Designing an antibody Fv against a bacterial antibiotic biosynthesis monooxygenase

An aspartate on a helical stretch crowded with charged residues was the landmark of this site on a bacterial antibiotic biosynthesis monooxygenase. All structures and effects on binding described here were computed, and none was measured.

Target: MILRSWHGVVPSRLGDAFDLYFRKVVIDEIEDLPGNLGVFFRLETQGEFTHIFLITYWDCWASIRRFAGANAHMAVTYPDDLKYELISDPIVLHQECLTIQPWYGES

Starting Fv: VH: EVQLVQSGAEVKKPGSSVKVSCKASGYNILYNNMHWVRQAPGQGLEWIGEIDPDDGETKYNQKFKDRATLTVDKSTSTAYMELSSLRSEDTAVYYCARGMQTRRRAYLAVWGQGTLVTVSS VL: DIQMTQSPSSVSASVGDRVTITCKASQSIDIYLAWYQQKPGKSPKLLIYKVGRLASGVPSRFSDSGSGTDFTLTISSLQPEDFATYFCQQADSLPWTFGGGTKVEIK

The two are predicted to dock like this:
Amino acid sequence: MILRSWHGVVPSRLGDAFDLYFRKVVIDEIEDLPGNLGVFFRLETQGEFTHIFLITYWDCWASIRRFAGANAHMAVTYPDDLKYELISDPIVLHQECLTIQPWYGES
Amino acid sequence: EVQLVQSGAEVKKPGSSVKVSCKASGYNILYNNMHWVRQAPGQGLEWIGEIDPDDGETKYNQKFKDRATLTVDKSTSTAYMELSSLRSEDTAVYYCARGMQTRRRAYLAVWGQGTLVTVSS
Amino acid sequence: DIQMTQSPSSVSASVGDRVTITCKASQSIDIYLAWYQQKPGKSPKLLIYKVGRLASGVPSRFSDSGSGTDFTLTISSLQPEDFATYFCQQADSLPWTFGGGTKVEIK
């Protein structure tokens, strides 16, 4: 299992609108892809800026490359990101993970 | 707690219309498509249609296209399904169901309790 | 419309038994499938989606497999609370369609 970690920032005045956009366009695409095992993200407002933290889980590198292209360590950009004044980290972190206990979510 | 709470059971005559409400709570209704599914007594499940609450875009099963109308009131977080020209074959439990994150697929993660609509003369 | 054919229509089994339910699509749906459980007088409950993805709170005794046209749902060790009707549903193309259901009866 491979984790892919990304971070971005939008002005907080655009944070709510970006949240809906991000879910509808970016998350929707990623969760539909074969080989995606999960998506976790958080928007966190810190004063005038709202931070976006995205972690995606993948079965293998081939699945990541189908999403991100040959330069898989570069962040994927979407045409409408500019409308929200997104400042994206251009580089993403990949971490290969050992088998972990499944997250069952119930307690 | 995410919940979908539907309006109560209805008895209708053939040729009339019914409008079923579905109140969403515990999440932002704009995040996911809302679907409508029915189940005739002792029968399987039949998808009626879906609505994107953000922009109001609808998609219908062609079987219902001319009789079903899906709407959302964003201010009350309430989805509606109206079915017109009712027949006895429309007697069923009608469910609203929230899709998952993706709008490309219908994975119906949260269901309302159902609304029995009985159409009899 | 894609037709979904389930078998068997019903099964009687004892607590602890392994139960397998099959679902066939009239054309390829890749991995875009969901499974639902419905107890008498209750709404359906999502169990599994996108082959292999357990919904939140679903016990690990539930699993599925398949791709293309042939799919299976497996309950590895049947429990008393698993008495229900099970439906498959394709999520490949509109209109979304369901299988006819499989009633699981516990002796």

HC and LC mark the binder's heavy and light chains, each numbered sequentially rather than by an antibody scheme. In the starting model, CDR-H3 (HC Q101 to R105) lay along the target from R23 to D32, with target D28 in the middle. HC D52, D54 and D55 formed salt bridges with target K24, while HC L30 and Y31 covered target L20. LC K50 and R53 met the target between E31 and L37. Each trial was made from the best design so far, called the reference.

1. HC T102→F was expected to weaken the complex greatly. The CDR-H3 threonine had hydrogen-bonded to target D28, and the variant could not be placed on the target with confidence. Phenylalanine has no hydroxyl to offer a carboxylate, and its ring was probably too large for this spot.

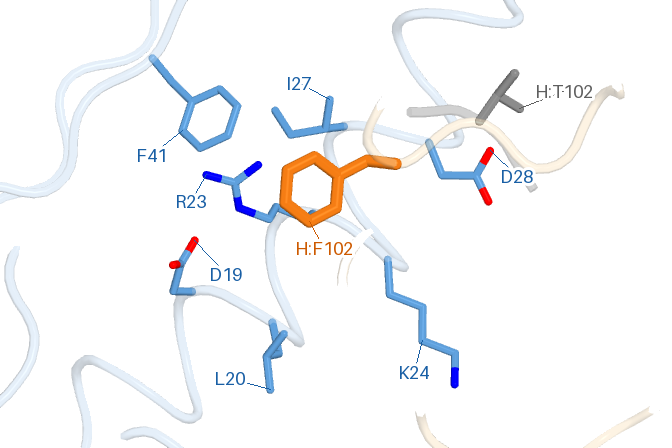
HC T102→F laid onto the reference pose near target K24, I27 and D28, with the old side chain gray, the new one orange and target residues blue. In every panel, a dashed line is a polar contact in that particular model; the text follows the consensus of the predictions, so the two can differ.

2. The predicted affinity of the HC R105→T variant came out far behind the reference. This CDR-H3 arginine had rested against target D32 and formed a salt bridge with it. No reliable pose emerged with threonine, which presumably lacked both the reach and the charge to hold that aspartate.

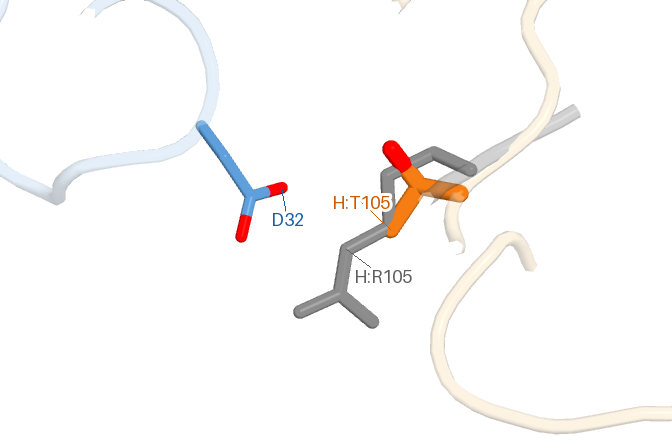
HC R105→T laid onto the reference pose beside target D32.

3. Following HC T102→R and HC R105→K, the target was predicted to be bound far worse than by the reference. The original residues had engaged target D28 and D32, respectively, and the variant's placement was uncertain. The mutations could not be judged separately, but extra positive charge did not appear sufficient to satisfy this acidic patch.

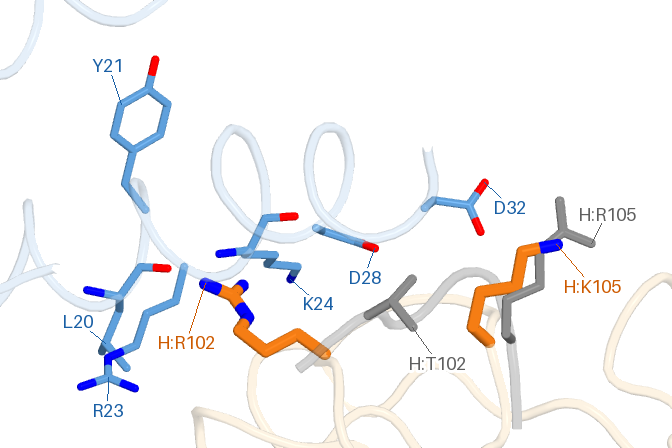
HC T102→R and HC R105→K laid onto the reference pose near target K24, D28 and D32.

4. When HC Q101→N was applied, modelled binding went up. The CDR-H3 glutamine had hydrogen-bonded to the backbone of target R23 and touched target R23, I27 and E31. Asparagine gave up R23, stayed against I27 and E31, and hydrogen-bonded to E31 through both its side chain and its backbone. The shorter amide seemed better placed for that glutamate, and this variant became the reference.

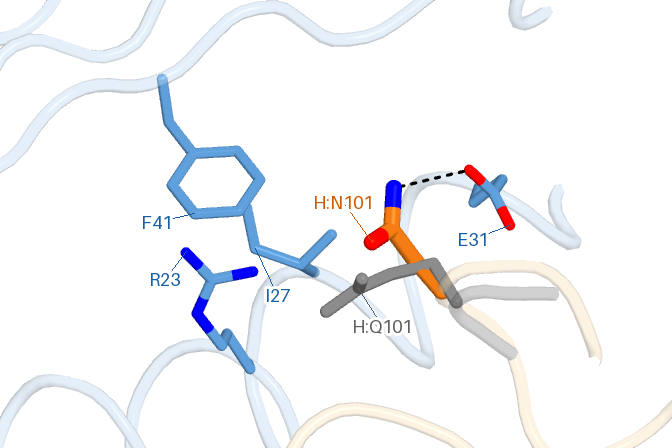
HC Q101→N with target R23, I27, E31 and F41.

5. Computed binding strength for the HC R104→G variant was far lower than for the reference. The arginine, also in CDR-H3, had formed a salt bridge with target D28 and lain across target E29 and D32. The glycine variant had no dependable pose. Removing a positive side chain from among these acids was the likely cost, perhaps compounded by a floppier loop.

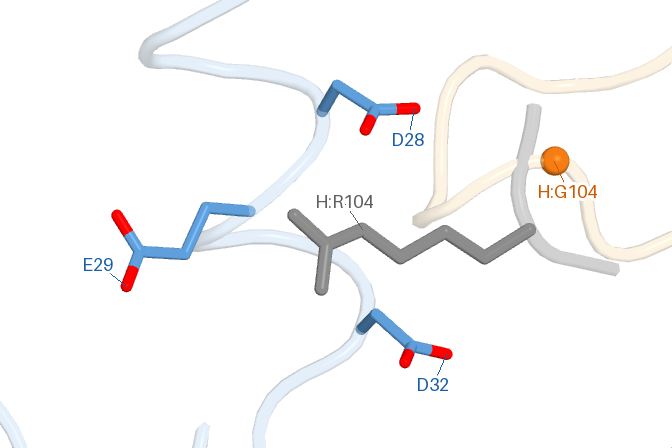
HC R104→G laid onto the reference pose near target D28, E29 and D32.

6. As a variant of the reference, HC M100→G with LC D92→Y was a stronger predicted binder. The CDR-H3 methionine had only grazed target E31, and glycine made no lasting contact. LC position 92, in CDR-L3, had no consistent target contact before or after. The gains appeared elsewhere: LC I31 settled against target P34, LC Y32 hydrogen-bonded to the backbone of target D32, and LC R53 formed a salt bridge with target E31. A shift in the loops may have brought the LC closer, though neither mutation could be credited alone. Both were carried forward in the new reference.

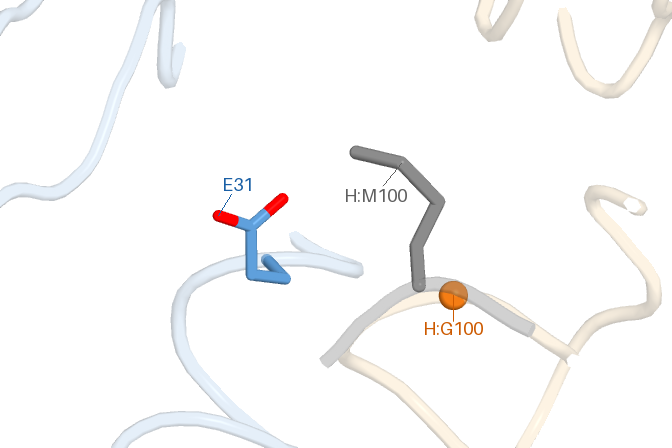
HC M100→G beside target E31.

7. HC T102→Y was expected to leave the complex much weaker. In the updated reference, the threonine hydrogen-bonded to both the side chain and the backbone of target D28 and nestled against target D28 and E31. Tyrosine contacted only E31, including a hydrogen bond to its backbone. The LC picked up contacts with target D32 and N36 but lost its packing on P34 and its salt bridge with E31. A hydroxyl at the end of a large ring apparently could not stand in for that of threonine.

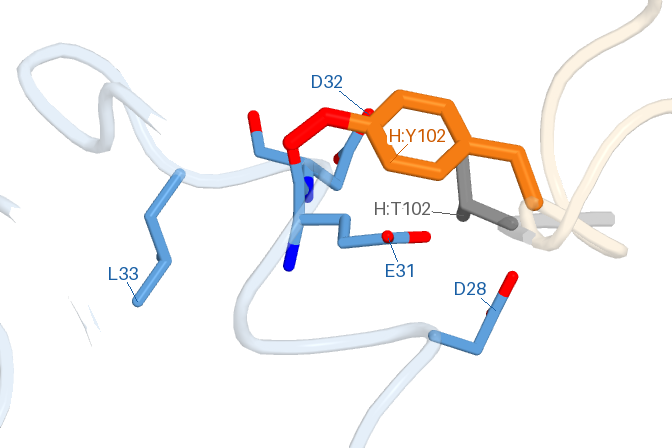
HC T102→Y with target D28, E31, D32 and L33.

8. The modelled affinity of HC L30→I with HC R104→Y fell far behind the reference. The CDR-H1 leucine had leaned on target L20, and the arginine had paired with target D28 while touching E29 and D32. The variant gave no trustworthy pose. Loss of the arginine's charge would fit trial 5, but the isoleucine's share remained unknown.

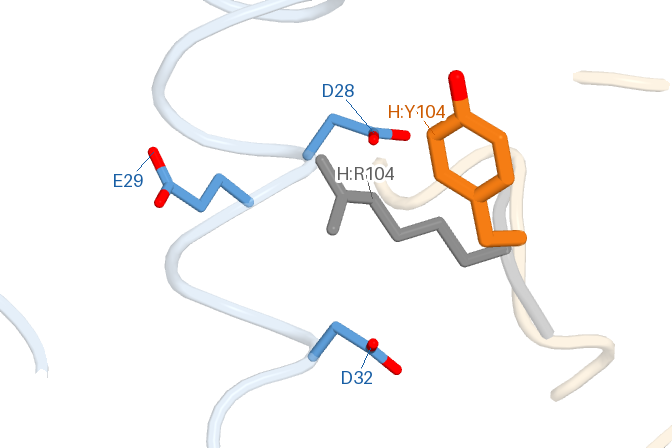
HC R104→Y laid onto the reference pose near target D28, E29 and D32.

9. After HC R103→L and LC Y32→Q, the target was predicted to be held much less tightly. The CDR-H3 arginine had lain against target K24 despite their like charges, and its backbone had hydrogen-bonded to target D28. The CDR-L1 tyrosine had bonded to the backbone of target D32. Any relief of charge repulsion was apparently outweighed, but with the pose unresolved, the contacts could not show which mutation was responsible.

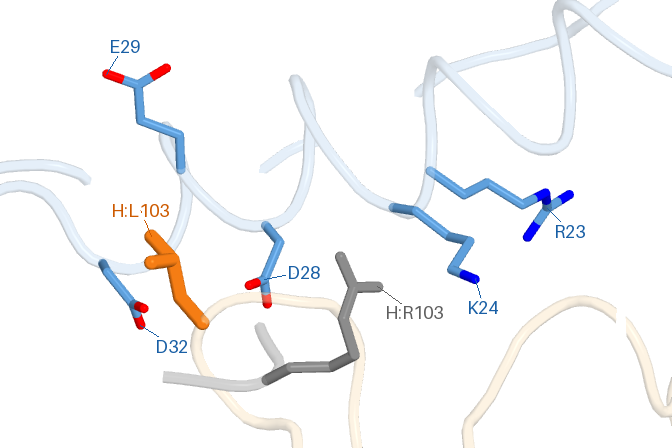
HC R103→L with target R23, K24, D28, E29 and D32.

10. With HC R104→E and LC R53→Y applied, computed binding went down sharply. The HC arginine had formed a salt bridge with target D28, while the LC arginine, in CDR-L2, had paired with target E31 and touched target L37. No convincing pose was found. Together the mutations removed positive charge and added a carboxylate facing an acidic surface, which probably made the approach unfavorable.

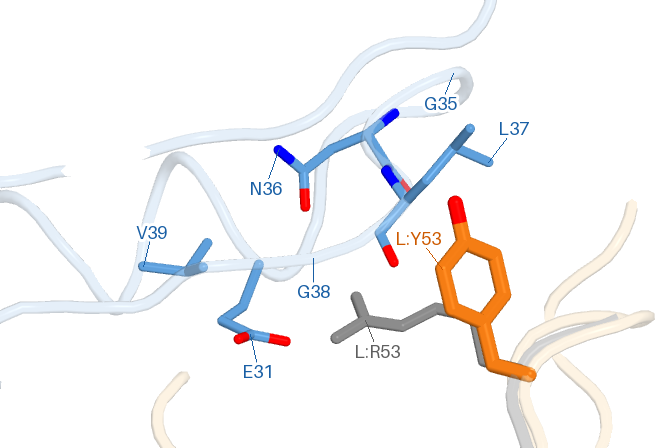
LC R53→Y laid onto the reference pose near target E31, N36 and L37.

11. Predicted binding strength for HC T102→N was far lower than for the reference. Asparagine lost threonine's hold on target D28, instead hydrogen-bonding to target D32 and, through its backbone, to target E31. HC R104 and R105 stopped packing against target D32. LC R53 gained a bond to the backbone of target N36, and HC R103 no longer held its charge close to target K24, but these changes did not compensate. Even a small polar replacement seemed unable to seat the loop on D28.

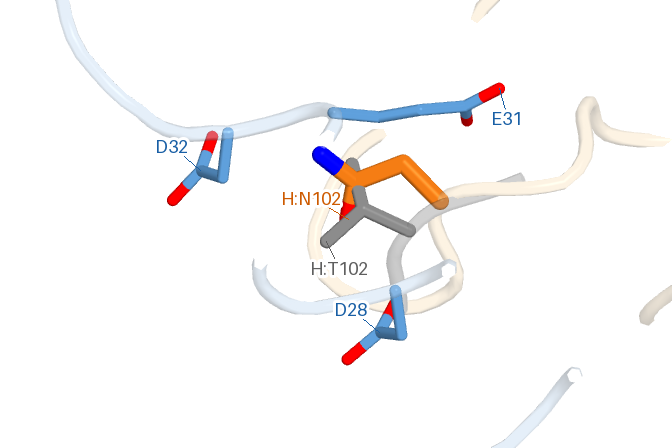
HC T102→N with target D28, E31 and D32.

12. HC R103→P was modelled as a much weaker binder than the reference. Proline touched target K24 and D28 without the like-charge pairing, but the backbone hydrogen bond to D28 disappeared. HC N101 and T102 also lost contact with target E31, and HC T102 lost its bond to the backbone of target D28. Proline has no backbone NH to donate and restricts loop shape, which could explain both the local and the neighboring losses.

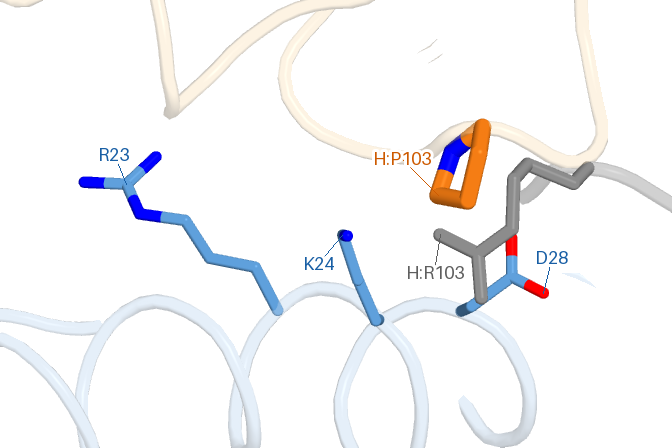
HC R103→P with target R23, K24 and D28.

13. HC L30→F was expected to weaken the complex substantially. Leucine had packed against target L20, whereas phenylalanine only brushed it, although HC N101 regained contact with target I27. The flat, rigid ring may have fitted less well than a branched aliphatic chain, but the contacts did not fully explain so large a drop.

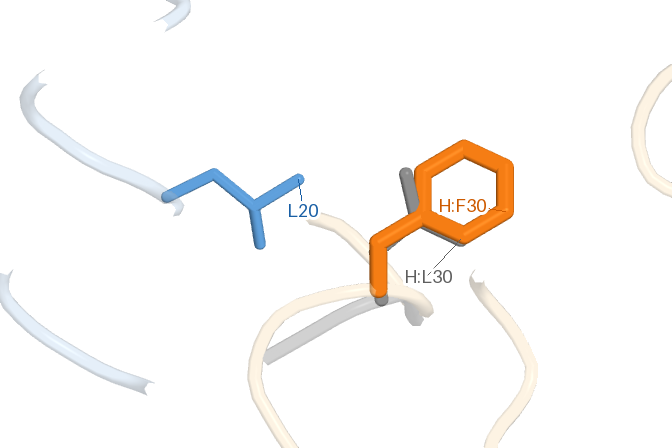
HC L30→F beside target L20.

14. The predicted affinity of HC D54→W with HC T102→F came out far behind the reference. The CDR-H2 aspartate had formed a salt bridge with target K24, and the threonine had gripped target D28. The variant could not be positioned reliably. HC T102→F alone had been very costly in trial 1, so it may have accounted for this result whatever the tryptophan did.

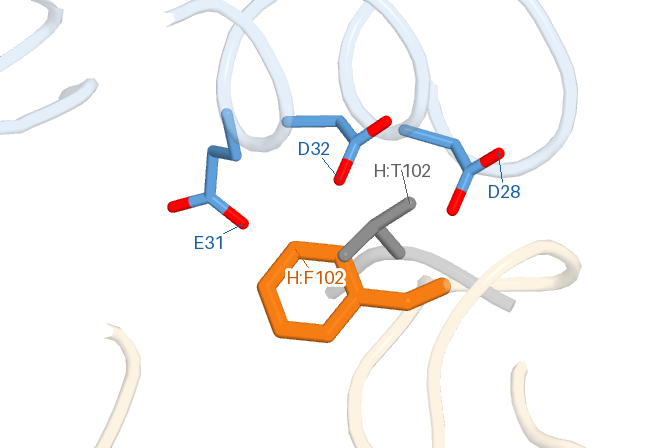
HC T102→F with target D28, E31 and D32.

15. When HC L30→T was applied, modelled binding went down. Threonine made only glancing contact with target L20, where leucine had packed. HC D55 recovered its salt bridge with target K24 and HC N101 its contact with target I27, without making up the difference. Threonine was probably too short and polar for this hydrophobic contact.

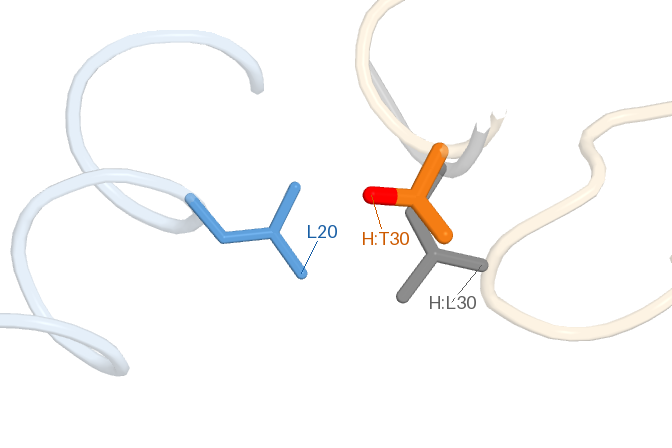
HC L30→T beside target L20.

The best design overall was the one from trial 6, carrying HC M100→G, HC Q101→N and LC D92→Y. It was predicted to bind far better than the starting Fv, and its interface was modelled with confidence.

Final Fv: VH: EVQLVQSGAEVKKPGSSVKVSCKASGYNILYNNMHWVRQAPGQGLEWIGEIDPDDGETKYNQKFKDRATLTVDKSTSTAYMELSSLRSEDTAVYYCARGGNTRRRAYLAVWGQGTLVTVSS VL: DIQMTQSPSSVSASVGDRVTITCKASQSIDIYLAWYQQKPGKSPKLLIYKVGRLASGVPSRFSDSGSGTDFTLTISSLQPEDFATYFCQQAYSLPWTFGGGTKVEIK

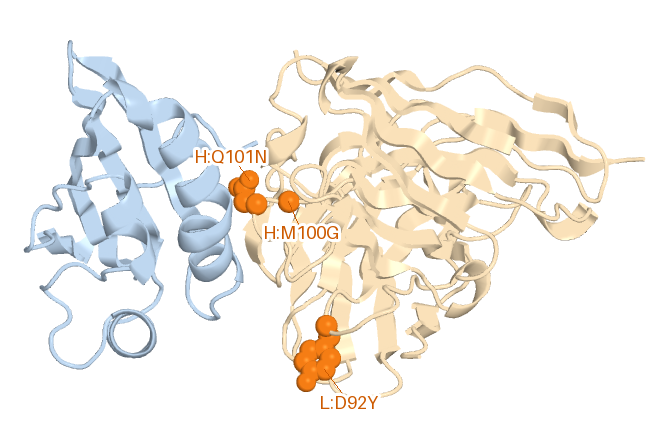
The whole final complex, with the target pale blue, the binder pale orange and the side chains that differ from the start shown as orange spheres.

The predictions favored a binder whose CDR-H3 met target D28, E31 and D32 with well-placed hydrogen bonds and positive charge. That meant threonine at HC 102, an available backbone NH at HC 103, and arginines at HC 104 and 105. Asparagine was preferred to glutamine at HC 101, while glycine at HC 100 and tyrosine at LC 92 were supported only as a pair.

Around that core, the predictions favored leucine at HC 30 against target L20. The best model also paired HC D52 and D54 with target K24, and used LC I31, Y32, K50 and R53 along the target from E31 to L37, though none of these was tested alone. The changes to avoid, by these predictions, were aromatic residues or asparagine at HC 102, proline at HC 103, loss of positive charge at HC 104 or 105, and a bulky ring or short polar side chain at HC 30.